# Designing a minibinder for an Aeromonas Imm50 family immunity protein

The target is an Imm50 family immunity protein from Aeromonas.

Target sequence: MNLFDVVLPHPHLQALYPEGINGDILIGRVEFSSSGHIFLTLHTKEKPSKEVAKWGLYGRDFNTISITLSVCNAESVYISGWYIAGFFSIDIEQQKDICVIRQCNGNFKVEIKAEFLVFQSCSVYLS

Starting binder sequence: GNDMDFRITKPEDADVILSKFPGFDATLEKDDDGKPIIHFRRTTKEQIVEIQKVMADYDHEILR

Folding the sequences together gives this model.
């Protein structure tokens, strides 16, 4: 199941990744705001399917896309081993009305259970 | 439900944006700098999709 199967449709994401993101993903930030909102910032090195003029050229001007998503109606967030985070495969499972976003590599583990995800913003950089 | 909060970059856009959402639970206020903030309350999934589709045409910041 692809990450974008649990993100609500958004014109910008659909244009950049019409078939979703299929490569490894870095979970770069999990943010808990005082308003009760939870945000998830993911990084991909997957080439987008279209050019964005202000970004320049993939491979030359940027090679990484940072995507921030709102985590809506979160049931739980579990994180262990954060210091060994990296670009790994992300696993998506739908359990009735709850989606499970999971990434595991050795002692690194992230598990987020929520109703759905909402696109907030994206940006690019060279790494 | 889900609440969404947008700071609108161009003040003249605020009323135009609100006019596209009749029947939504939406309110308008201004921040300390006088910039418009549109609040959407108790949005459904279908409403979120429509809000994001419309907001893609206007400069804004999603408040966290």
């Amino acid at each position: 199941m692809n990450l974008f199967d649990v993100v609500l449709p958004h014109p910008h994401l659909q244009a950049l990744y019409p078939e979703g993101i299929n490569g490894d993903i870095l979970i770069g930030r999990v943010e808990f705001s005082s308003s009760g909102h939870i945000f998830l910032t993911l990084h991909t090195k997957e080439k987008p399917s279209k050019e964005v003029a202000k970004w320049g050229l993939y491979g030359r001007d940027f090679n990484t896309i940072s995507i921030t998503l709102s985590v809506c109606n979160a049931e739980s967030v579990y994180i262990s081993g954060w210091y060994i985070a990296g670009f790994f495969s992300i696993d998506i499972e739908q359990q009735k009305d709850i989606c499970v976003i999971r990434q595991c590599n050795g002692n690194f583990k992230v598990e987020i259970k929520a109703e759905f995800l909402v696109f907030q913003s994206c940006s690019v950089y060279l790494s | 439900g889900n609440d969404m909060d947008f700071r609108i970059t161009k003040p003249e856009d605020a009323d135009v944006i609100l006019s596209k959402f009749p029947g939504f639970d939406a309110t308008l206020e201004k921040d300390d700098d006088g910039k418009p903030i549109i609040h959407f309350r108790r949005t459904t999934k279908e409403q979120i999709v429509e809000i994001q589709k419309v907001m893609a045409d206007y400069d804004h910041e999603i408040l966290r």

Every structure and binding outcome here is a computational prediction, and none comes from an assay.

## 1. N2D and I48L

Together, N2D and I48L are expected to hurt binding. In the starting design, I48 on the binder's second helix lies against target L8, F116 and V118, while binder N2 only grazes target N73 and F116. The variant cannot be placed reliably. Leucine may fit that hydrophobic patch poorly, or aspartate may be unwelcome beside it. The starting design remains the template.

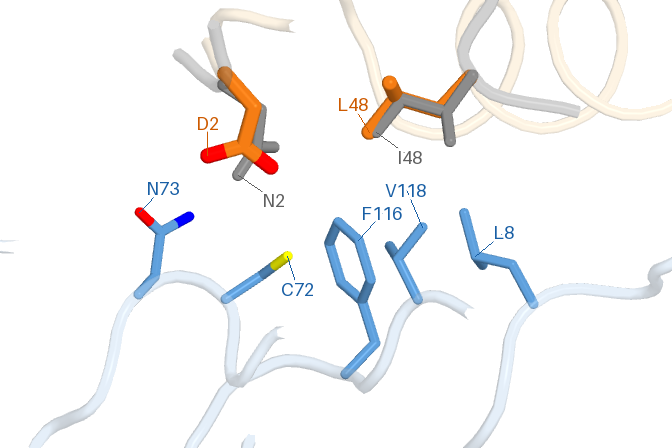
I48L and N2D near target L8, N73, F116 and V118, with old side chains in gray, new ones in orange and target residues in blue. In every panel, a dashed line is a polar contact in that particular model; a bond that most other predictions lack is treated as absent in the text.

## 2. V49A and Q52F

With V49A and Q52F, both on the second helix, the design is much less likely to bind, by the model. Binder V49 covers target L8, and binder Q52 rests on target H10 while hydrogen-bonding to the backbone of F119. No dependable pose emerges, but alanine offers less hydrophobic surface and a phenyl ring cannot make that hydrogen bond. Neither substitution is kept.

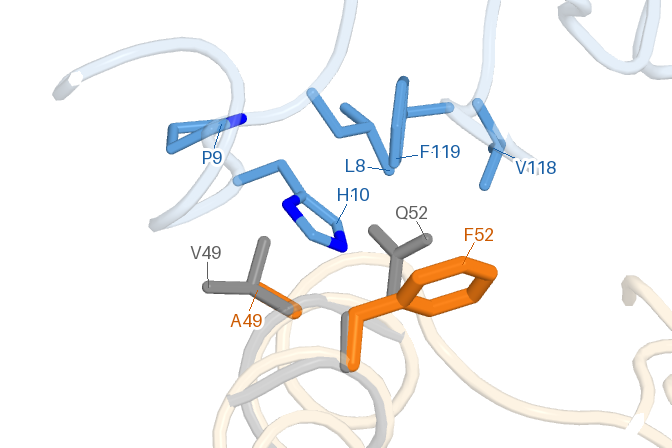
Q52F and V49A, with the variant overlaid on the earlier pose, beside target L8, H10 and F119.

## 3. N2V and D5T

The pair N2V and D5T is expected to help. Where asparagine made only glancing contact, binder V2 settles against target C72 and F116, plausibly extending the hydrophobic interface. T5, on the binder's first strand, has no stable partner, just as D5 had none, and binder Q52 loses its bond to target F119. Valine is the more visible explanation, though it is not tested alone. This variant becomes the template.

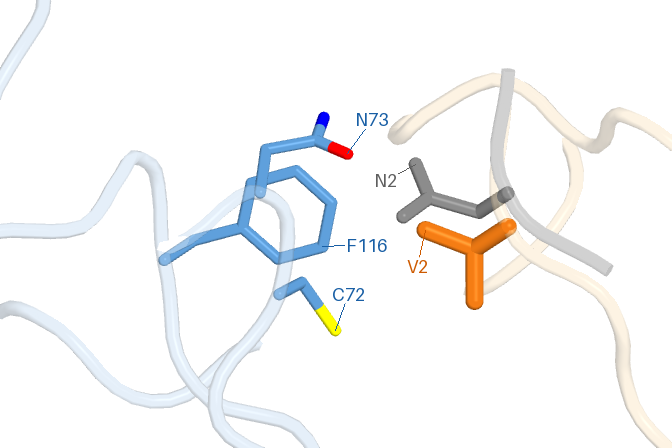
N2V beside target C72, N73 and F116.

## 4. G1M and M4I

Introducing G1M and M4I leaves predicted binding about the same. The binder's new N-terminal methionine merely brushes target N73, and isoleucine at position 4 skims target V118 as methionine did. Binder Q52 regains its bond to the target F119 backbone, with no evident net benefit. Neither side chain seems to bury much in this pose, and the template is unchanged.

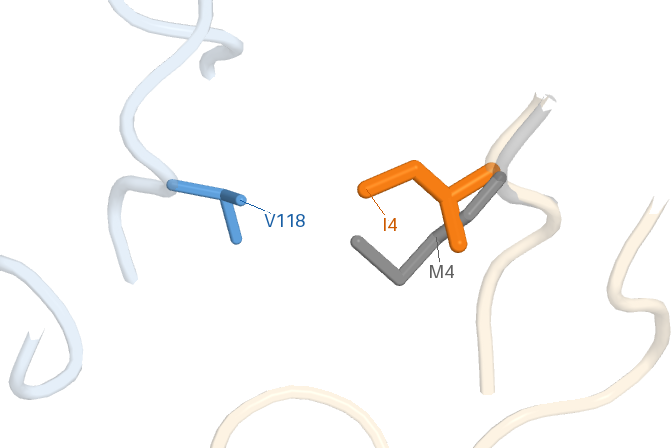
M4I next to target V118.

## 5. I37V, D57E and E61P

The variant carrying I37V, D57E and E61P is much more likely to bind, by the model, and becomes the template. In the binder's C-terminal loop, E61 had no lasting contact, whereas P61 sits against target H12 and F119 and forms a main-chain hydrogen bond with target C122. Proline may restrain the tail in a shape suited to backbone pairing. Binder positions 37 and 57 stay off the interface, although they could contribute indirectly.

The pose also shifts. Binder M4 now engages target C72 and V118, and G1 gains a backbone hydrogen bond to target N73. In exchange, binder I62 leaves target Q120, and R64 gives up target F39 and its salt bridge to target E31.

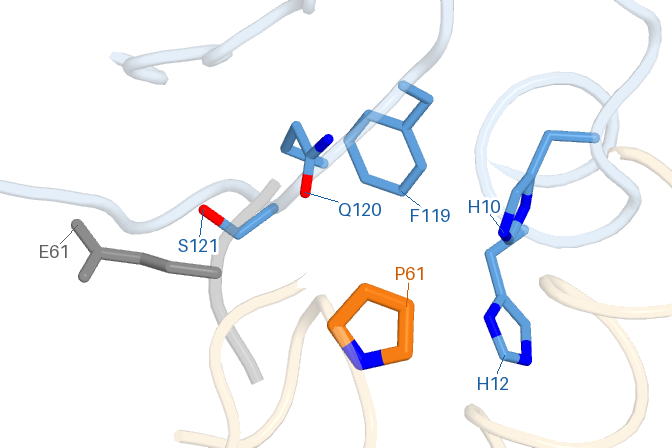
E61P, with the old binder overlaid on the new pose, near target H12, F119, Q120 and S121.

## 6. D3Y, K45E and I62V

Combining D3Y, K45E and I62V is expected to hurt badly. Binder K45 lay across target L8 and F116, probably using its long aliphatic stem, and glutamate holds neither. Binder V62 keeps target H12 and F119 and pairs with the C122 backbone, but lacks isoleucine's contacts with target W55. Binder M4, I48 and Q52 also lose interactions.

There are gains: binder Y3 engages target N73, T5 reaches target H37 and F39, and R7 forms a salt bridge with target E31. These apparently cannot offset the losses, and the variant is dropped.

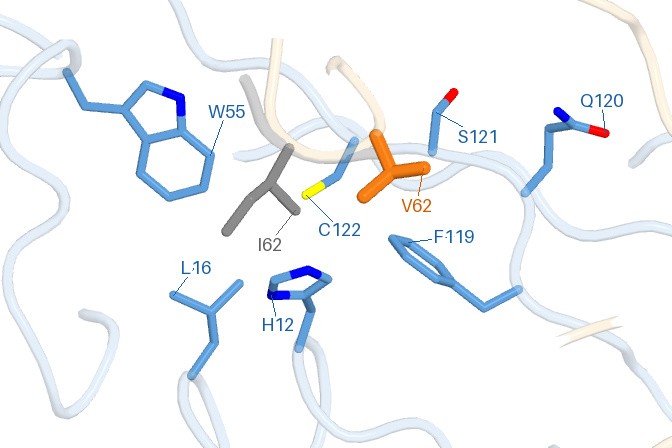
I62V among target H12, W55, F119 and C122.

## 7. M4I and R7A

M4I returns, now with R7A, and the design is more likely to bind, by the model. On the binder's first strand, I4 fits against target S70 and V118, where methionine met C72 and V118. Position 7 has no persistent contact either way, and binder Q52 loses its bond to target F119.

A β-branched residue suits a strand, and the shifted pose may explain why M4I showed no benefit in variant 4. Removing the arginine could equally matter. Both substitutions enter the template.

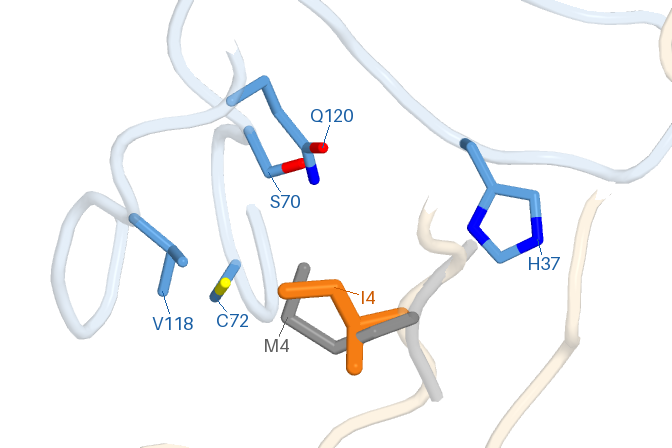
M4I with target S70, C72 and V118.

## 8. F24Y and H60E

The loop substitutions F24Y and H60E are expected to help, and both are carried forward. Their own contacts explain little: binder Y24 stays clear of the target, and E60 only just reaches target K54, although the charges are complementary. The clearer changes are on the binder's second helix, where V49 gains contact with target L8, and A56 nestles against target P11 with a backbone hydrogen bond to H12. The benefit may come from better seating of this helix.

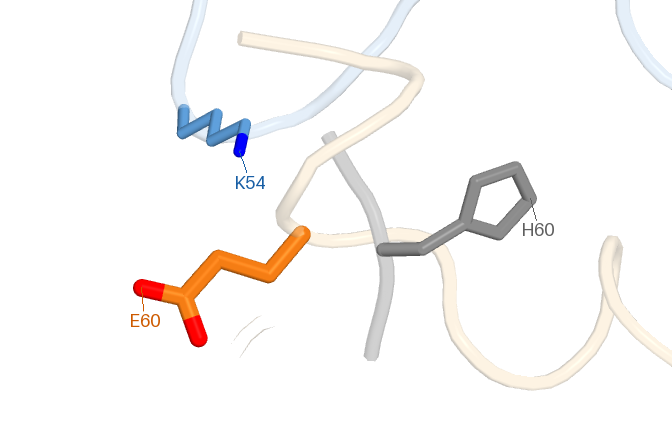
H60E near target K54, with the old binder overlaid on the new pose.

## 9. A7H and K45F

A7H with K45F makes the design far less likely to bind, by the model. Binder F45 touches target L8 and F116 just as lysine did, while H7 loses alanine's faint contact with target Q120. Farther away, binder A56 releases target P11 and H12, and D59 also leaves target H12. A rigid ring might tilt the helix and lift its other end, but the histidine cannot be excluded. The template stands.

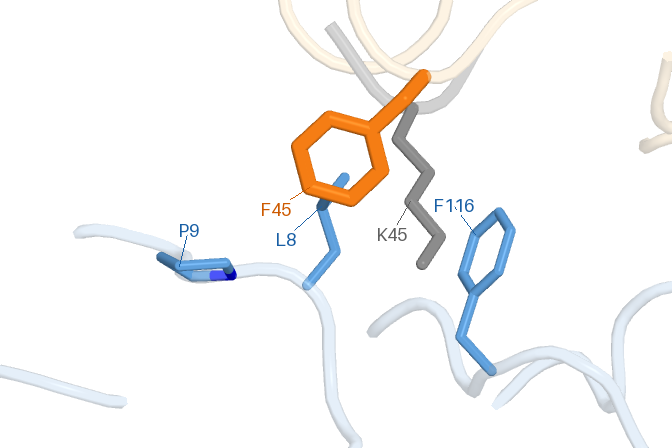
K45F beside target L8, P9 and F116.

## 10. A56V and D59S

A56V and D59S are expected to make little difference. Binder V56 only skims target H10 and H12, losing alanine's closer fit, and S59 drops aspartate's contact with target H12. The tail changes register: in the template, binder I62 now holds target F119 and the C122 backbone, but here P61 takes over both and meets target H12. That exchange may compensate for the losses. The variant is not adopted.

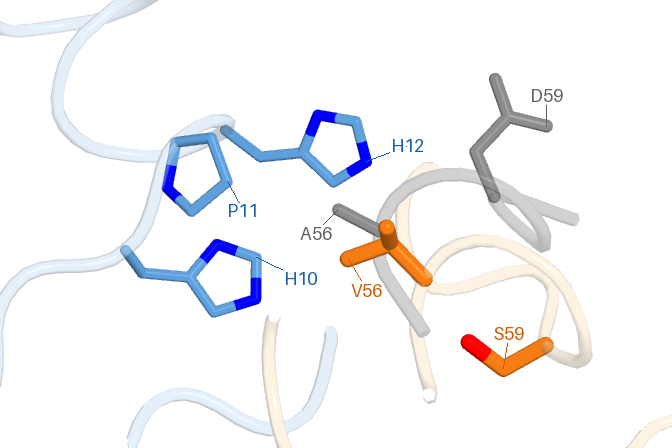
A56V and D59S near target H10, P11 and H12.

## 11. V49W and L63W

Adding tryptophans through V49W and L63W is expected to hurt. Binder W63 retains leucine's contacts with target H12 and W55 and spreads onto target L16, V52 and C122. Binder W49, however, abandons target L8 for a light touch on P9, and binder A56 and D59 lose their hold around target H12. Bulk on the helix may cost more than the broader tail contact returns, so far as the pair can be interpreted. Neither is retained.

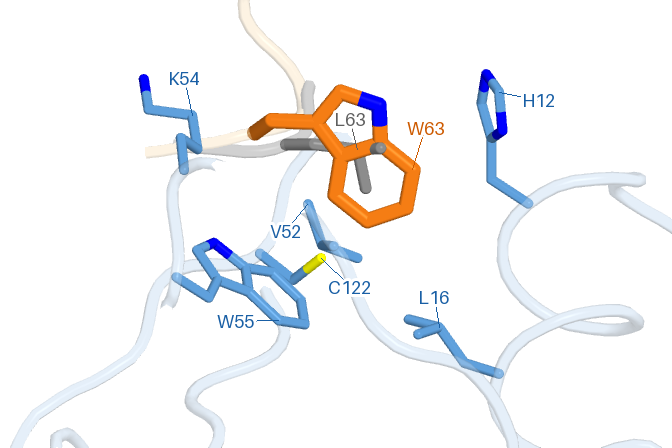
L63W among target H12, L16, V52, K54, W55 and C122.

## 12. I4F and I62V

By the model, a variant with I4F and I62V is much less likely to bind. Binder F4 keeps target V118 but loses S70, and neighboring binder F6 comes away from target V118 and Q120, suggesting that the new ring displaces the strand. Binder V62 preserves isoleucine's partners and adds target S121, though it may fill the space less completely. The template keeps both isoleucines.

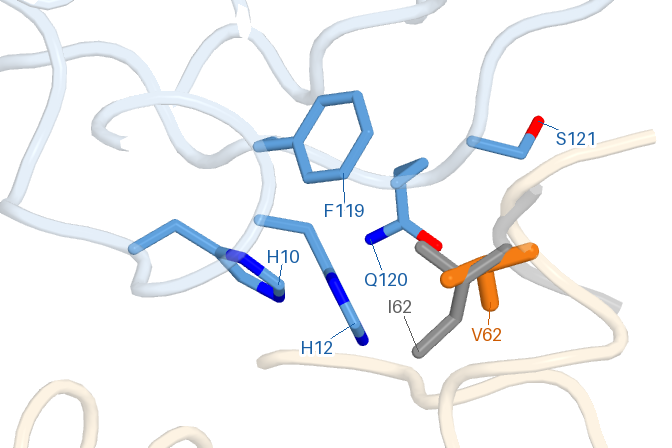
I62V near target H12, F119 and S121.

## 13. D3Y and R64V

D3Y paired with R64V is expected to hurt. Binder position 3 grazes target H37 as either residue. At the C-terminus, binder R64 lay along target S121 and S123 and paired with the C122 backbone, whereas valine finds no stable contact. Binder V49 and A56 also disengage. The long arginine side chain may help hold the tail against this target strand, and the template is left as it was.

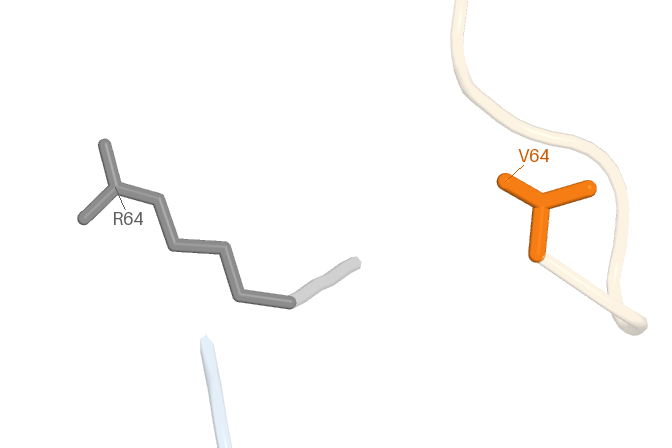
R64V, with the old binder overlaid on the new pose and no target residue near enough to draw.

## 14. D15E and I62V

With D15E and I62V, binding is less likely, by the model. Position 15, on the binder's first helix, is off the interface before and after. Binder V62 again meets target H12, F119 and S121 and keeps the C122 backbone bond, yet binder A56 and D59 lose their contacts around target P11 and H12. Isoleucine's extra carbon may support that seating, though D15E could act through the fold. Both are set aside.

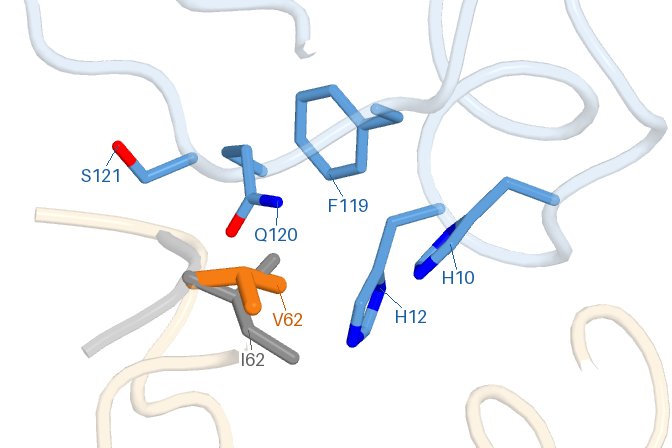
I62V alongside target H10, H12, F119 and S121.

## 15. I4Y and I62P

I4Y and I62P together are expected to hurt considerably. Like phenylalanine, tyrosine at binder position 4 loses target S70, and binder F6 again leaves target V118 and Q120. The repetition suggests that aromatic rings are too large here. Binder P62 keeps isoleucine's partners, but A56 loses its hydrogen bond to target H12. New contacts from binder V2 to target N73 and binder L63 to target V52 do not rescue the variant, which is discarded.

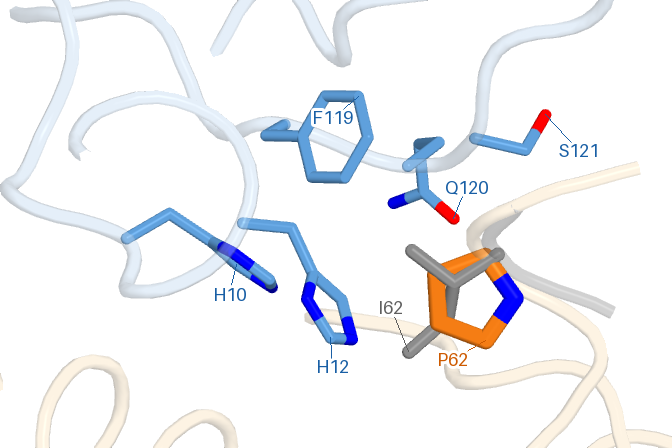
I62P with target H12, F119, Q120 and S121.

## 16. D32R and I62A

The D32R and I62A variant is far less likely to bind, by the model. Binder D32, in a loop, hydrogen-bonds to both the side chain and backbone of target S34, and arginine cannot take over its role as an acceptor. Binder A62 retains target F119 and the C122 bond but no longer reaches H12. Binder A56 and D59 also lose interactions with target H12, and T5 leaves target H37. Either substitution could be costly, and neither goes forward.

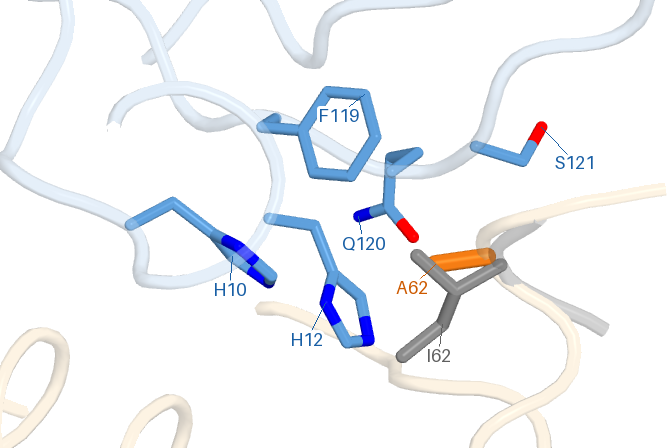
I62A near target H10, H12 and F119.

## 17. P61D and L63K

Changing the tail with P61D and L63K is expected to hurt. Binder P61 only brushed target Q120 and S121, and aspartate instead forms a salt bridge with target K54. Binder K63, though, loses leucine's packing against target H12 and W55 and the backbone hydrogen bond to K54. Binder V49 and A56 let go as well. The ion pair seems a poor trade for a hydrophobic anchor and proline's rigidity, and the template stays.

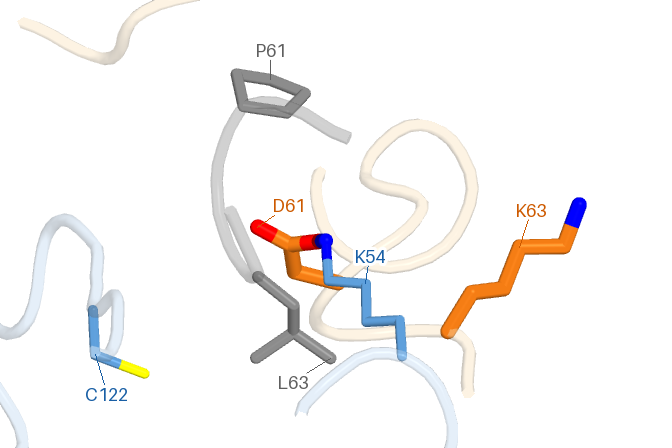
L63K and P61D, with the old binder overlaid on the new pose, near target K54 and C122.

## 18. T5Y and I48M

After T5Y and I48M, the design is much less likely to bind, by the model. Binder Y5 preserves threonine's contact with target H37 and its backbone hydrogen bond to Q120. Binder M48 reaches only target L8, where isoleucine also covered F116 and V118. Binder F6 leaves target Q120, and V49 leaves target L8. This points toward a need for isoleucine's branched shape at position 48, without isolating it. The variant is rejected.

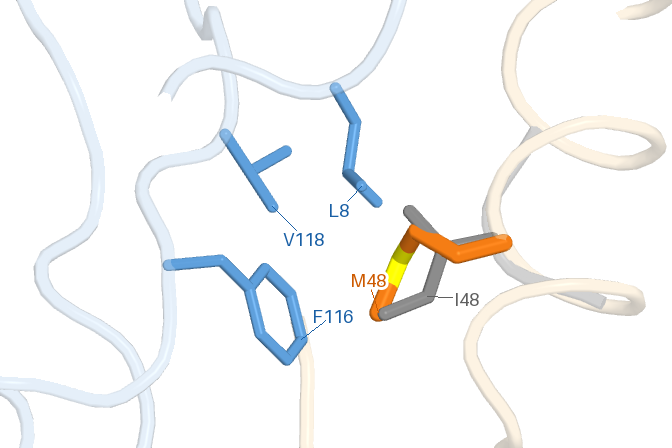
I48M beside target L8, F116 and V118.

## 19. A56T and L63V

A56T combined with L63V is expected to hurt. Binder T56 touches target H12 but loses alanine's backbone bond to it and the contact with P11. Binder V63 keeps leucine's interactions with target H12, W55 and K54 and adds C122. The visible loss is therefore at position 56, but valine there was tolerated in variant 10, where the tail rearranged, so shortening L63 may also matter. Neither substitution is kept.

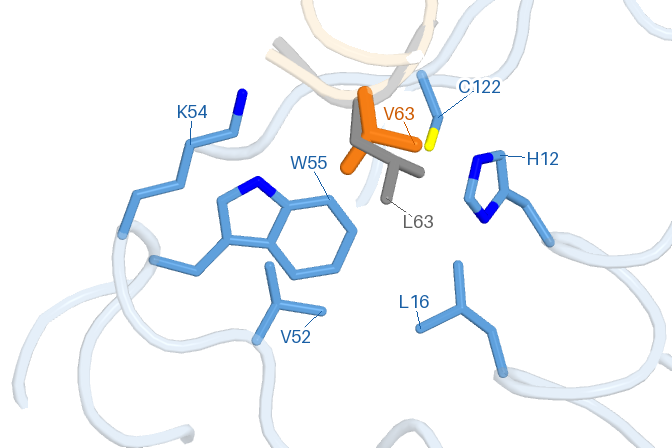
L63V among target H12, K54, W55 and C122.

## The final design and what the target wants

The best design is variant 8, which carries N2V, M4I, D5T, R7A, F24Y, I37V, D57E, H60E and E61P. By the model, it is far more likely to bind than the starting design, and its interface is predicted with confidence.

Final binder sequence: GVDITFAITKPEDADVILSKFPGYDATLEKDDDGKPVIHFRRTTKEQIVEIQKVMAEYDEPILR

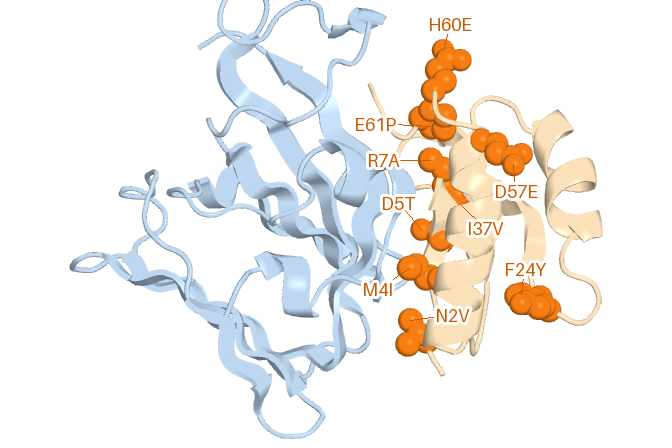
The final complex, with the target in pale blue, the binder in pale orange and side chains that differ from the start as orange spheres.

The predictions favor compact aliphatic side chains over the target's L8, F116 and V118 patch: binder V2, I4, I48 and V49, supported by F6 and probably the stem of K45. Along the same helix, binder Q52 meets target H10, and a small A56 fits against target P11 and H12. At the edges, binder G1, T5 and D32 hydrogen-bond to target N73, Q120 and S34, respectively.

They also favor a tail that pairs with the backbone of target C122. Binder P61 plausibly shapes it, I62 covers target H12 and F119, L63 supplies a hydrophobic contact with target W55, and R64 lies along target S121 and S123.

Because substitutions came in groups, the warnings about individual positions are inferences. The predictions argue against aromatics at binder positions 4, 45, 49 and 52, against replacing I48 or I62 even conservatively, against lysine at 63, and against giving up D32 or R64. They do not reward an added salt bridge or a larger side chain when the strand, helix or tail loses its seating in return.